Q: The target is the thiosulfate sulfurtransferase GlpE from Alteromonas.

Target sequence: MTTFTHITCEQLNAERDQWTLVDIRDRQSFELAHVEGAIAIDNDNVAQFLSETSNEQPVAVMCYHGISSQQAAAFLNQQGLQNVATVDGGFEYWRQHFAVTTEK

Starting antibody Fv: VH: EVQLVESGGGVVQPGRSLRLSCAASGFTFSSHLMHWVRQAPGKGLEWVAVISKDSITTYYADSVKGRFTISRDNSKSTLYLQMNNLRAEDTAVYYCAREGESNGESLYDNLGTLAYWGQGTLVTVSS VL: QSVLTQPPSVSAAPGQKVTISCSGSSSNIGSVGVSWYQQLPGTAPKLLIYDDNKRPSGIPDRFSGSKSGTSATLGITGLQTGDEADYYCGTFDLSLDHAVFGGGTKLTVL

A model of the two together, with the target as the first chain:
């Protein structure tokens, strides 16, 4: 029984409008480049993010290489989110294959 | 009792390969991220590689990328490190380490905490 | 160069207190919990402190940890000759996306 699932960057890109994407990389890395529409979260704002997000909303979690996003996905599921996925390959894979932005 | 026991170290010539194993017992092996950390003689700790619970995600220090492969067999509770094209600078004691459990208290709690370590196995690369 | 910066050595007399610092950045110590490891001569590292200030079972309360901003501190009170060891801080770096360590601090009990 898993507390989160895996999604590839290809799947995320194809289904982008279906997923709320959160980015758990450090703020400086996020500001340099991120996936359009991604929400930067950290320990300071995660409670607010959870309060504003329906438990049924699909949420994808991105880090740099797909390691820390797995623990973060499990944490978000424990907090009530029912459909959480970790993004395999992370932002490094994404930026090599898909568009990025600096816009908030 | 949690135990991690490394094996497979030895003396090899540069350019050769070794495969390290880490036998785990006393916990549900498949529920934990596993790491290799090395320590050159008289030097500090250097993180080498990590593998996720389900083996889907692996990541490596720049110094070993392309030469080392971390893997695990959850049915045998065993972690592996395949080390190819060994260099003199790979000489070190290699430790298997288990990441601690998250307490569920924050987004990153206990991430990167290596709660249990094996005794290490020495790899010496010399001609 | 280690990602986290520690003094190379510290010393104090038996019964005294010592502190060991660990300096990082917002992508590691500033965001993620800090752990401390003791490595006695000839042995594997052993977890002393996790999540900045928590002790695993069996670690005496004369070992303590704290964090301020991007810096962490290990405190050891009531020093004993058996505390002579190398001490490492460790955490996770969100930018590198892997575990990171300090360079280690050799504690000498004079």
């Amino acid at each position: 029984m898993t507390t989160f699932t895996h999604i590839t960057c290809e799947q995320l890109n194809a289904e982008r409008d279906q997923w709320t994407l959160v980015d758990i990389r450090d703020r400086q890395s996020f500001e340099l480049a991120h996936v359009e529409g991604a929400i930067a979260i950290d320990n300071d704002n995660v409670a607010q993010f959870l309060s504003e997000t329906s438990n049924e909303q699909p949420v994808a979690v991105m880090c740099y290489h797909g390691i820390s996003s797995q623990q973060a996905a499990a944490f978000l599921n424990q907090q009530g989110l029912q459909n959480v996925a970790t993004v395999d390959g992370g932002f490094e894979y994404w930026r090599q294959h898909f568009a990025v932005t600096t816009e908030k | 009792e949690v135990q991690l026991v490394e094996s497979g170290g030895g003396v090899v010539q540069p350019g050769r390969s070794l495969r390290l194993s880490c036998a785990a017992s006393g916990f549900t092996f498949s529920s934990h991220l596993m790491h290799w950390v090395r320590q050159a003689p008289g030097k500090g700790l250097e993180w080498v590689a990590v593998i996720s619970k389900d083996s889907i995600t692996t990541y490596y220090a720049d110094s070993v990328k392309g030469r080392f492969t971390i893997s695990r067999d959850n049915s045998k509770s065993t972690l592996y490190l395949q080390m190819n094209n060994l260099r003199a600078e790979d000489t070190a004691v290699y430790y298997c380490a288990r990441e601690g459990e998250s307490n569920g208290e924050s987004l990153y709690d206990n991430l990167g905490t290596l709660a249990y370590w094996g005794q290490g196995t020495l790899v010496t690369v010399s001609s | 160069q280690s990602v986290l910066t520690q003094p190379p050595s510290v010393s104090a007399a038996p019964g005294q207190k010592v502190t060991i610092s660990c300096s990082g950045s917002s992508s590691n110590i500033g965001s993620v919990g800090v752990s401390w490891y003791q490595q006695l001569p000839g042995t594997a590292p052993k977890l002393l402190i996790y999540d900045d200030n928590k002790r695993p079972s069996g670690i005496p309360d004369r070992f303590s940890g704290s964090k301020s901003g991007t810096s962490a501190t290990l405190g050891i009170t009531g020093l004993q000759t058996g505390d002579e060891a190398d001490y490492y801080c460790g955490t996770f770096d969100l930018s590198l996306d892997h575990a990171v360590f300090g360079g280690g601090t050799k504690l000498t009990v004079l």

A: All structures and changes in binding here are predictions, not measurements.

Q: Numbering each chain sequentially, light-chain D97 in CDR-L3 contacts target C63, Y64 and H65 and hydrogen-bonds to H65, G66 and S68. What does D97E do?

A: The mutant is less likely to bind, by the model. Glutamate still bonds to this loop, but heavy-chain Y59 loses its bond to target H65. The longer side chain may disturb a closely fitted network.

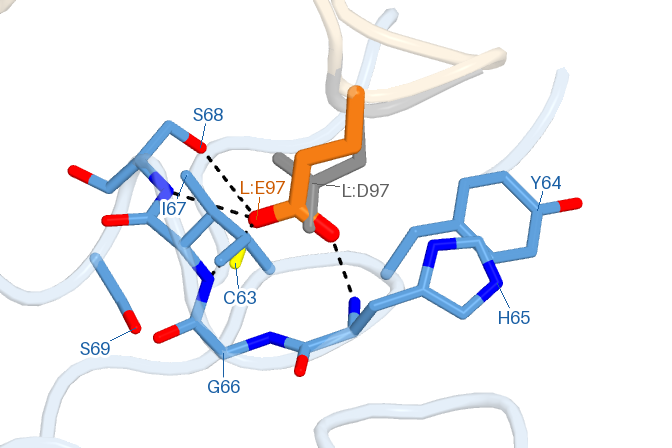
Light-chain D97E beside target residues C63 to S69, with the old side chain gray, the new one orange and the target blue. Here and below, any dashes link polar atoms that lie close in one sampled model; some don't hold up in repeat predictions, and the text doesn't count them.

Q: Light-chain S95 grazes target D26, S29 and Y64. What about S95H?

A: Predicted binding becomes more likely, and this becomes the parent sequence. Histidine hydrogen-bonds to S29 and rests against Y64, apparently spanning a gap that serine cannot.

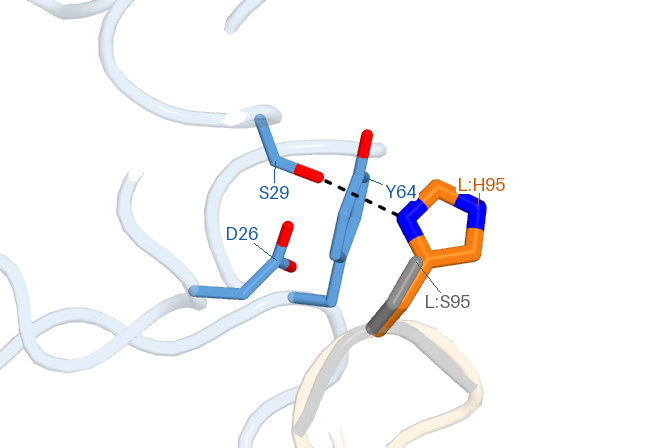
Light-chain S95H near target D26, S29 and Y64.

Q: And heavy-chain L111H, where the CDR-H3 leucine lies against target S68 and Q71?

A: The model rates it less likely to bind. Histidine and heavy-chain E99 gain bonds to Q71, but heavy-chain D109 loses its own, and target I67 loses contact with heavy-chain Y59 and light-chain F92. The new bonds probably cannot repay the disturbed packing.

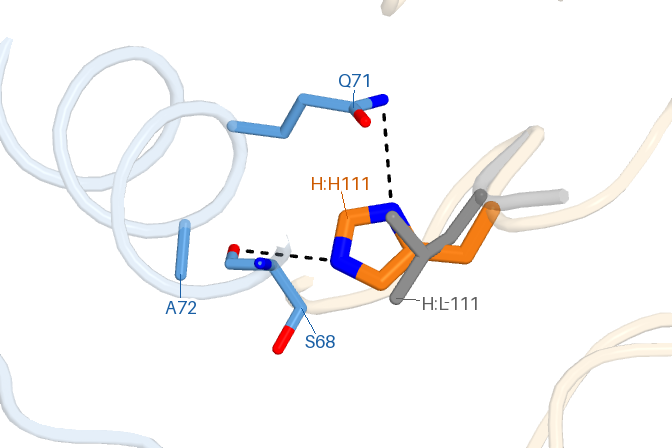
Heavy-chain L111H with target S68, Q71 and A72.

Q: Suppose heavy-chain L111D comes with light-chain L94D and D97F. L94 skims target I24, D26, Y64 and S68, while L111 and D97 both meet S68.

A: This mutant is far less likely to bind in the model, and its position on the target is uncertain. Phenylalanine cannot make aspartate's side-chain hydrogen bonds, a plausible cost, but no edit can be singled out.

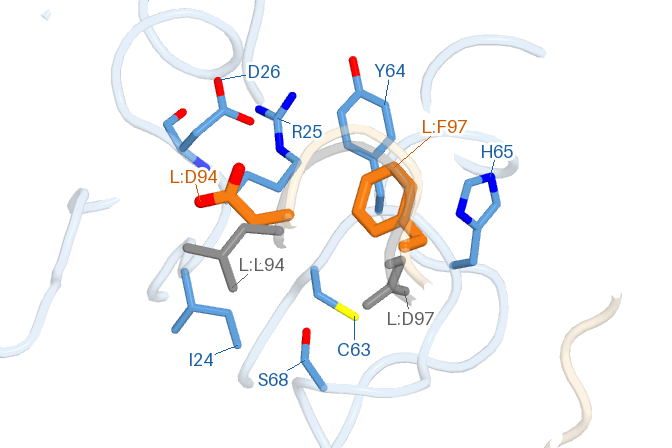
Light-chain D97F and L94D laid onto the earlier pose, near target D26, Y64, H65 and S68.

Q: What of heavy-chain I56N, L107Y and N110R together? I56 touches target H6, L107 nestles among I24, I41, D42, A72 and F75, and N110 has no consistent contact.

A: Binding is predicted to be much less likely, and no reliable arrangement emerges. Tyrosine might crowd the leucine's pocket, though either other edit could be responsible.

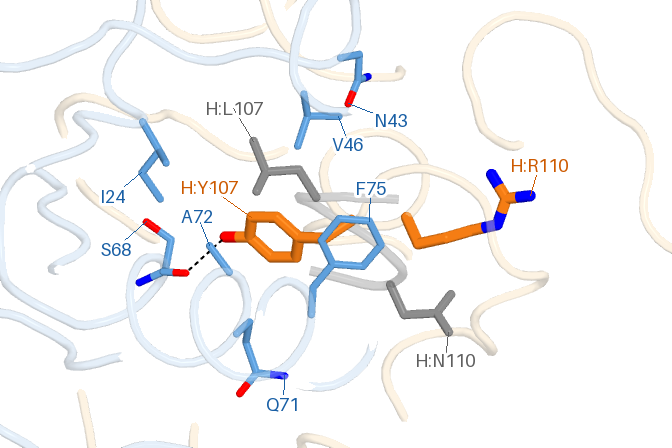
Heavy-chain L107Y and N110R near target I24, N43, Q71 and F75.

Q: Light-chain L96 only brushes target H65. Does L96T matter?

A: The predicted chance of binding is about the same, so leucine stays. Threonine is just as peripheral, which probably explains it.

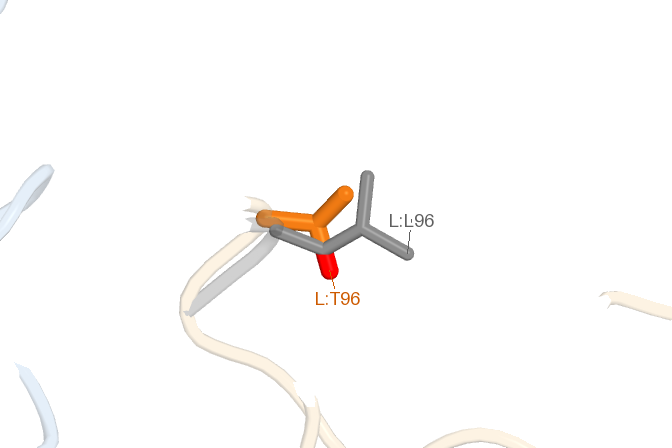
Light-chain L96T, with no target residue close enough to draw.

Q: Heavy-chain T57 in CDR-H2 touches target I67 and hydrogen-bonds to Q70. How does T57L fare?

A: It comes out less likely to bind in the model. Leucine contacts target G66, I67 and D88 but lacks the hydroxyl for Q70. Bonds from heavy-chain D54 to target H6 and light-chain D97 to target G66 also vanish, suggesting that its bulk unsettles neighbours.

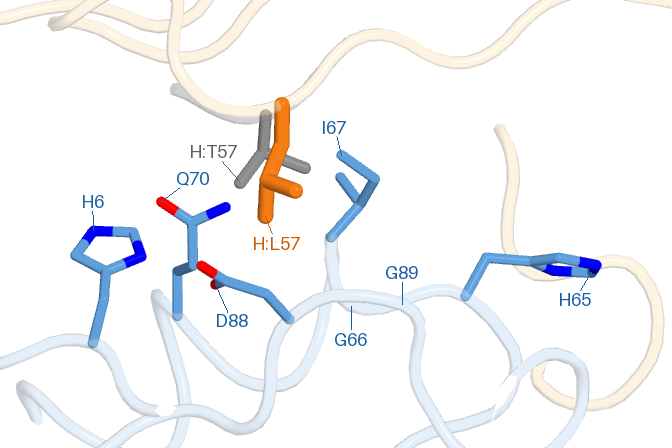
Heavy-chain T57L near target G66, I67, Q70 and D88.

Q: Heavy-chain D109 bonds to target Q71 through its own backbone. What happens with D109R?

A: The model finds binding about equally likely, and the edit is dropped. Arginine has no lasting target contact. Heavy-chain T57 gains contact with target G66 while heavy-chain Y108 loses its bond to target I24, so the changes may offset.

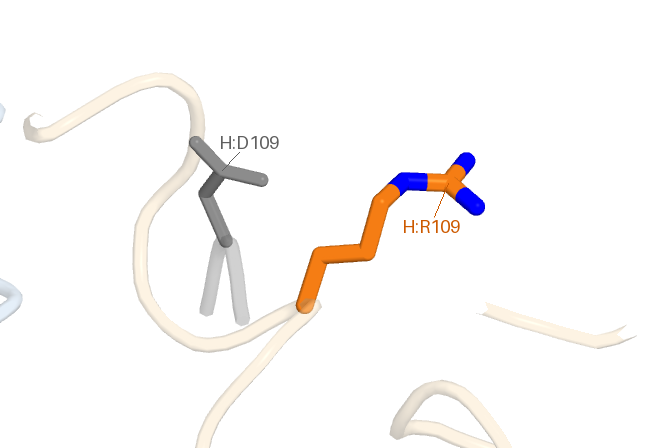
Heavy-chain D109R, with no target residue near enough to show.

Q: And heavy-chain S106N, where serine lightly touches target N43 and F75?

A: By the model, this mutant is more likely to bind, and it becomes the parent sequence. Asparagine settles against N43, its longer amide side chain probably suiting that polar partner.

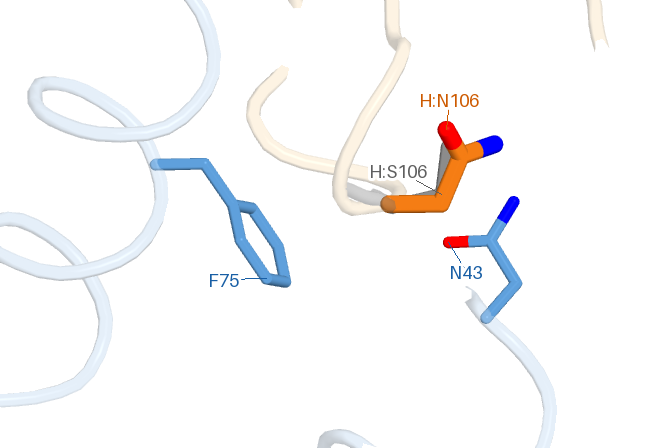
Heavy-chain S106N with target N43 and F75.

Q: Heavy-chain L107 now contacts target I24, I41, D42, A72, F75 and L76, and its backbone bonds to N43. What does L107Q do?

A: It makes predicted binding far less likely. Glutamine bonds to the target's D42 backbone and touches V46, A72 and F75, but gives up I24, I41, L76 and the N43 bond. Heavy-chain N106 also loses its packing against N43. This largely hydrophobic pocket seems a poor home for an amide.

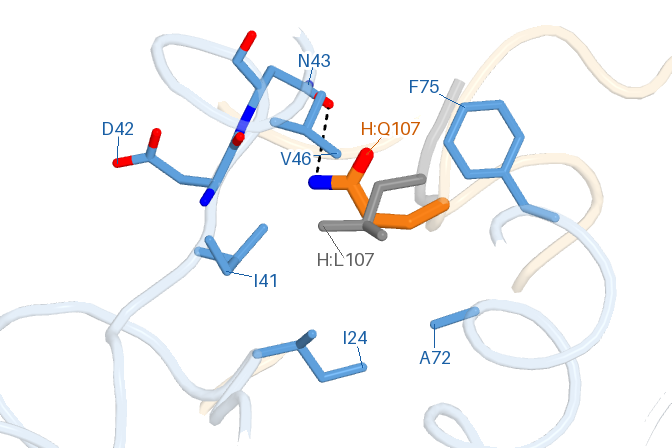
Heavy-chain L107Q among target I24, I41, D42, V46, A72 and F75.

Q: What about heavy-chain G104N with light-chain D52N and H95S? G104 skims target F75, Q78 and Q79, D52 has no regular contact, and H95 engages S29 and Y64.

A: The combination is predicted to be more likely to bind, and all three enter the parent sequence. N104 hydrogen-bonds to target Q71 and Q78 and lies against F75 and Q78. N52 still has no steady contact, the restored S95 gives up histidine's interactions, and heavy-chain D109 loses its Q71 bond. The contacts point to N104 gripping the target helix, but its effect is not isolated.

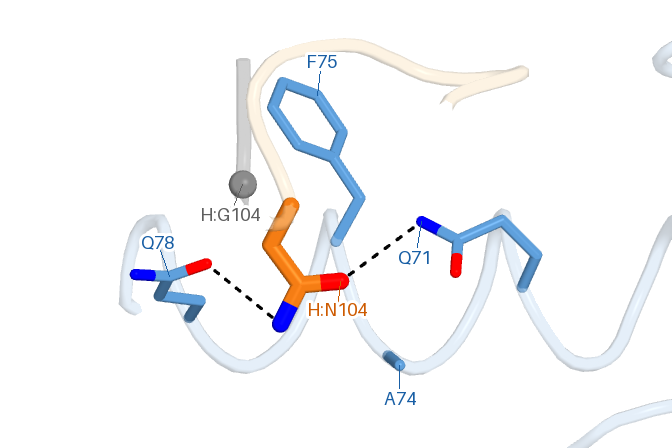
Heavy-chain G104N with target Q71, A74, F75 and Q78.

Q: Heavy-chain E105 scarcely reaches target F75. How about E105Y?

A: Binding is about as likely as before in the model, so glutamate remains. Tyrosine also only grazes F75, apparently too poorly placed to stack on it.

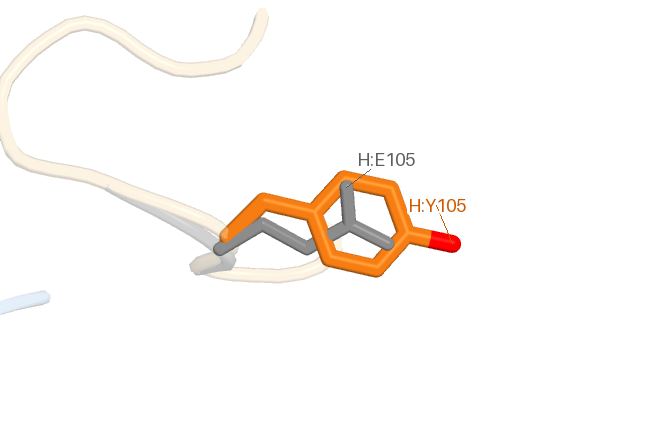
Heavy-chain E105Y, with no target residue within drawing range.

Q: Take heavy-chain N104G, N106S and D109S together. N104 bonds to target Q71 and Q78, N106 now bonds to N43, and D109 brushes Q71.

A: The predicted likelihood of binding falls sharply. G104 and S106 make only faint contact, and although S109 gains a backbone bond to Q71, heavy-chain S102 loses its bond there. Removing both amides plausibly hurts, but D109S may contribute too.

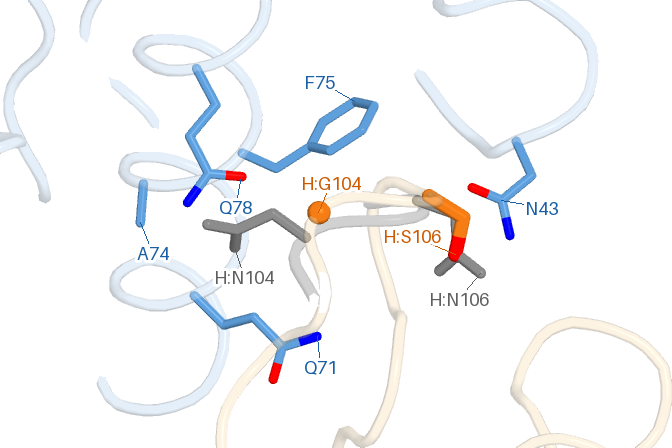
Heavy-chain N104G and N106S near target N43, Q71, F75 and Q78.

Q: And heavy-chain N103Y, at a position just touching target Q78?

A: The modelled chance of binding hardly moves, and the edit is not kept. Tyrosine stays at the margin of Q78, and a new contact between heavy-chain Y108 and target D42 seems to add little.

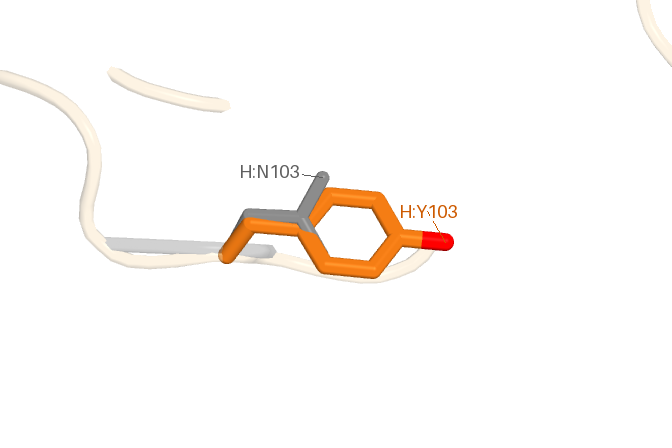
Heavy-chain N103Y, with no target residue close enough to appear.

Q: What does heavy-chain D109T do alone, given aspartate's faint contact with target Q71?

A: That mutant is far less likely to bind, by the model. Threonine's own contact is equally faint and doesn't explain it. However, heavy-chain S102 and N104 lose their Q71 bonds, and light-chain D97 loses one to target I67. Since arginine is tolerated in an earlier parent sequence, branching near the backbone may matter more than lost charge, perhaps by reshaping CDR-H3.

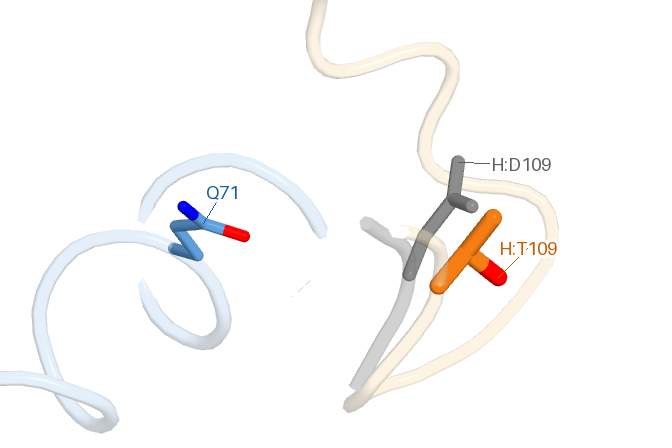
Heavy-chain D109T beside target Q71.

Q: Heavy-chain D54 hydrogen-bonds to target H6. What follows from D54P?

A: Predicted binding is roughly unchanged, and aspartate stays. Proline only skims H6, and some contacts with target G66 and I67 disappear. Light-chain L94 now rests against target D26, possibly compensating.

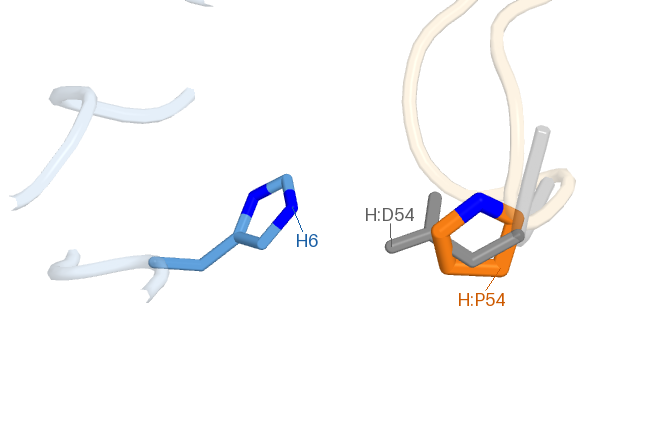
Heavy-chain D54P beside target H6.

Q: Light-chain S27 in CDR-L1 sits against target D26. And S27G?

A: The model sees it as about equally likely to bind, so the parent sequence stands. Glycine nearly loses D26, suggesting that this contact contributes little.

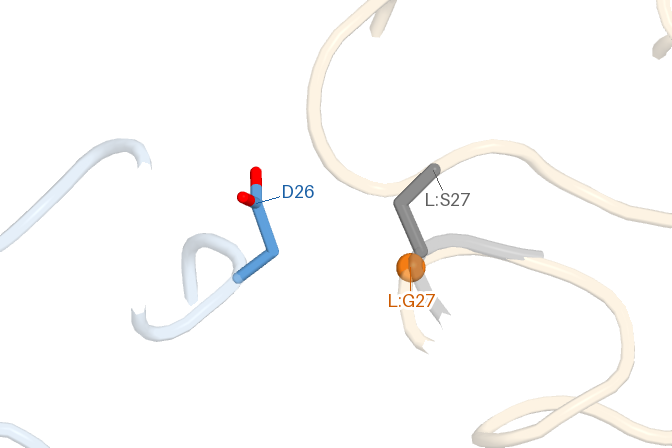
Light-chain S27G beside target D26.

Q: Which design is best overall?

A: The one carrying heavy-chain G104N and S106N and light-chain D52N. By the model, it is far more likely to bind than the start, with a confidently predicted interface.

Its sequence: VH: EVQLVESGGGVVQPGRSLRLSCAASGFTFSSHLMHWVRQAPGKGLEWVAVISKDSITTYYADSVKGRFTISRDNSKSTLYLQMNNLRAEDTAVYYCAREGESNNENLYDNLGTLAYWGQGTLVTVSS VL: QSVLTQPPSVSAAPGQKVTISCSGSSSNIGSVGVSWYQQLPGTAPKLLIYDNNKRPSGIPDRFSGSKSGTSATLGITGLQTGDEADYYCGTFDLSLDHAVFGGGTKLTVL

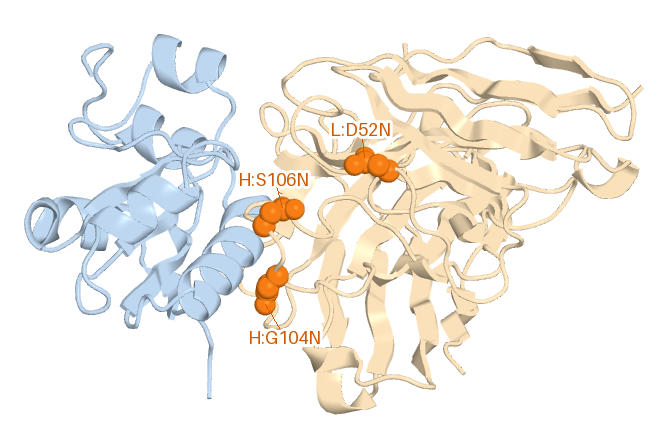
The final complex, with the target pale blue, the binder pale orange and side chains that differ from the start as orange spheres.

Q: What does this target want from a binder?

A: The predictions favor two anchors: hydrophobic heavy-chain L107 in the pocket around target I24, I41 and F75, and short, acidic light-chain D97 against the target backbone from H65 to S68. They also appear to favor amides at heavy-chain 104 and 106, facing target Q71, Q78 and N43. Heavy-chain T57 offers a small hydroxyl side chain to target Q70, and heavy-chain L111 gives nonpolar packing against target S68 and Q71. Aromatic heavy-chain Y59 and light-chain F92 cover target I67, though neither is varied.

The predictions argue against lengthening light-chain 97 and, in the heavy chain, against polar replacements at 107 or 111, leucine at 57 and threonine at 109. A new hydrogen bond seems worthwhile mainly when the surrounding packing and bonds survive.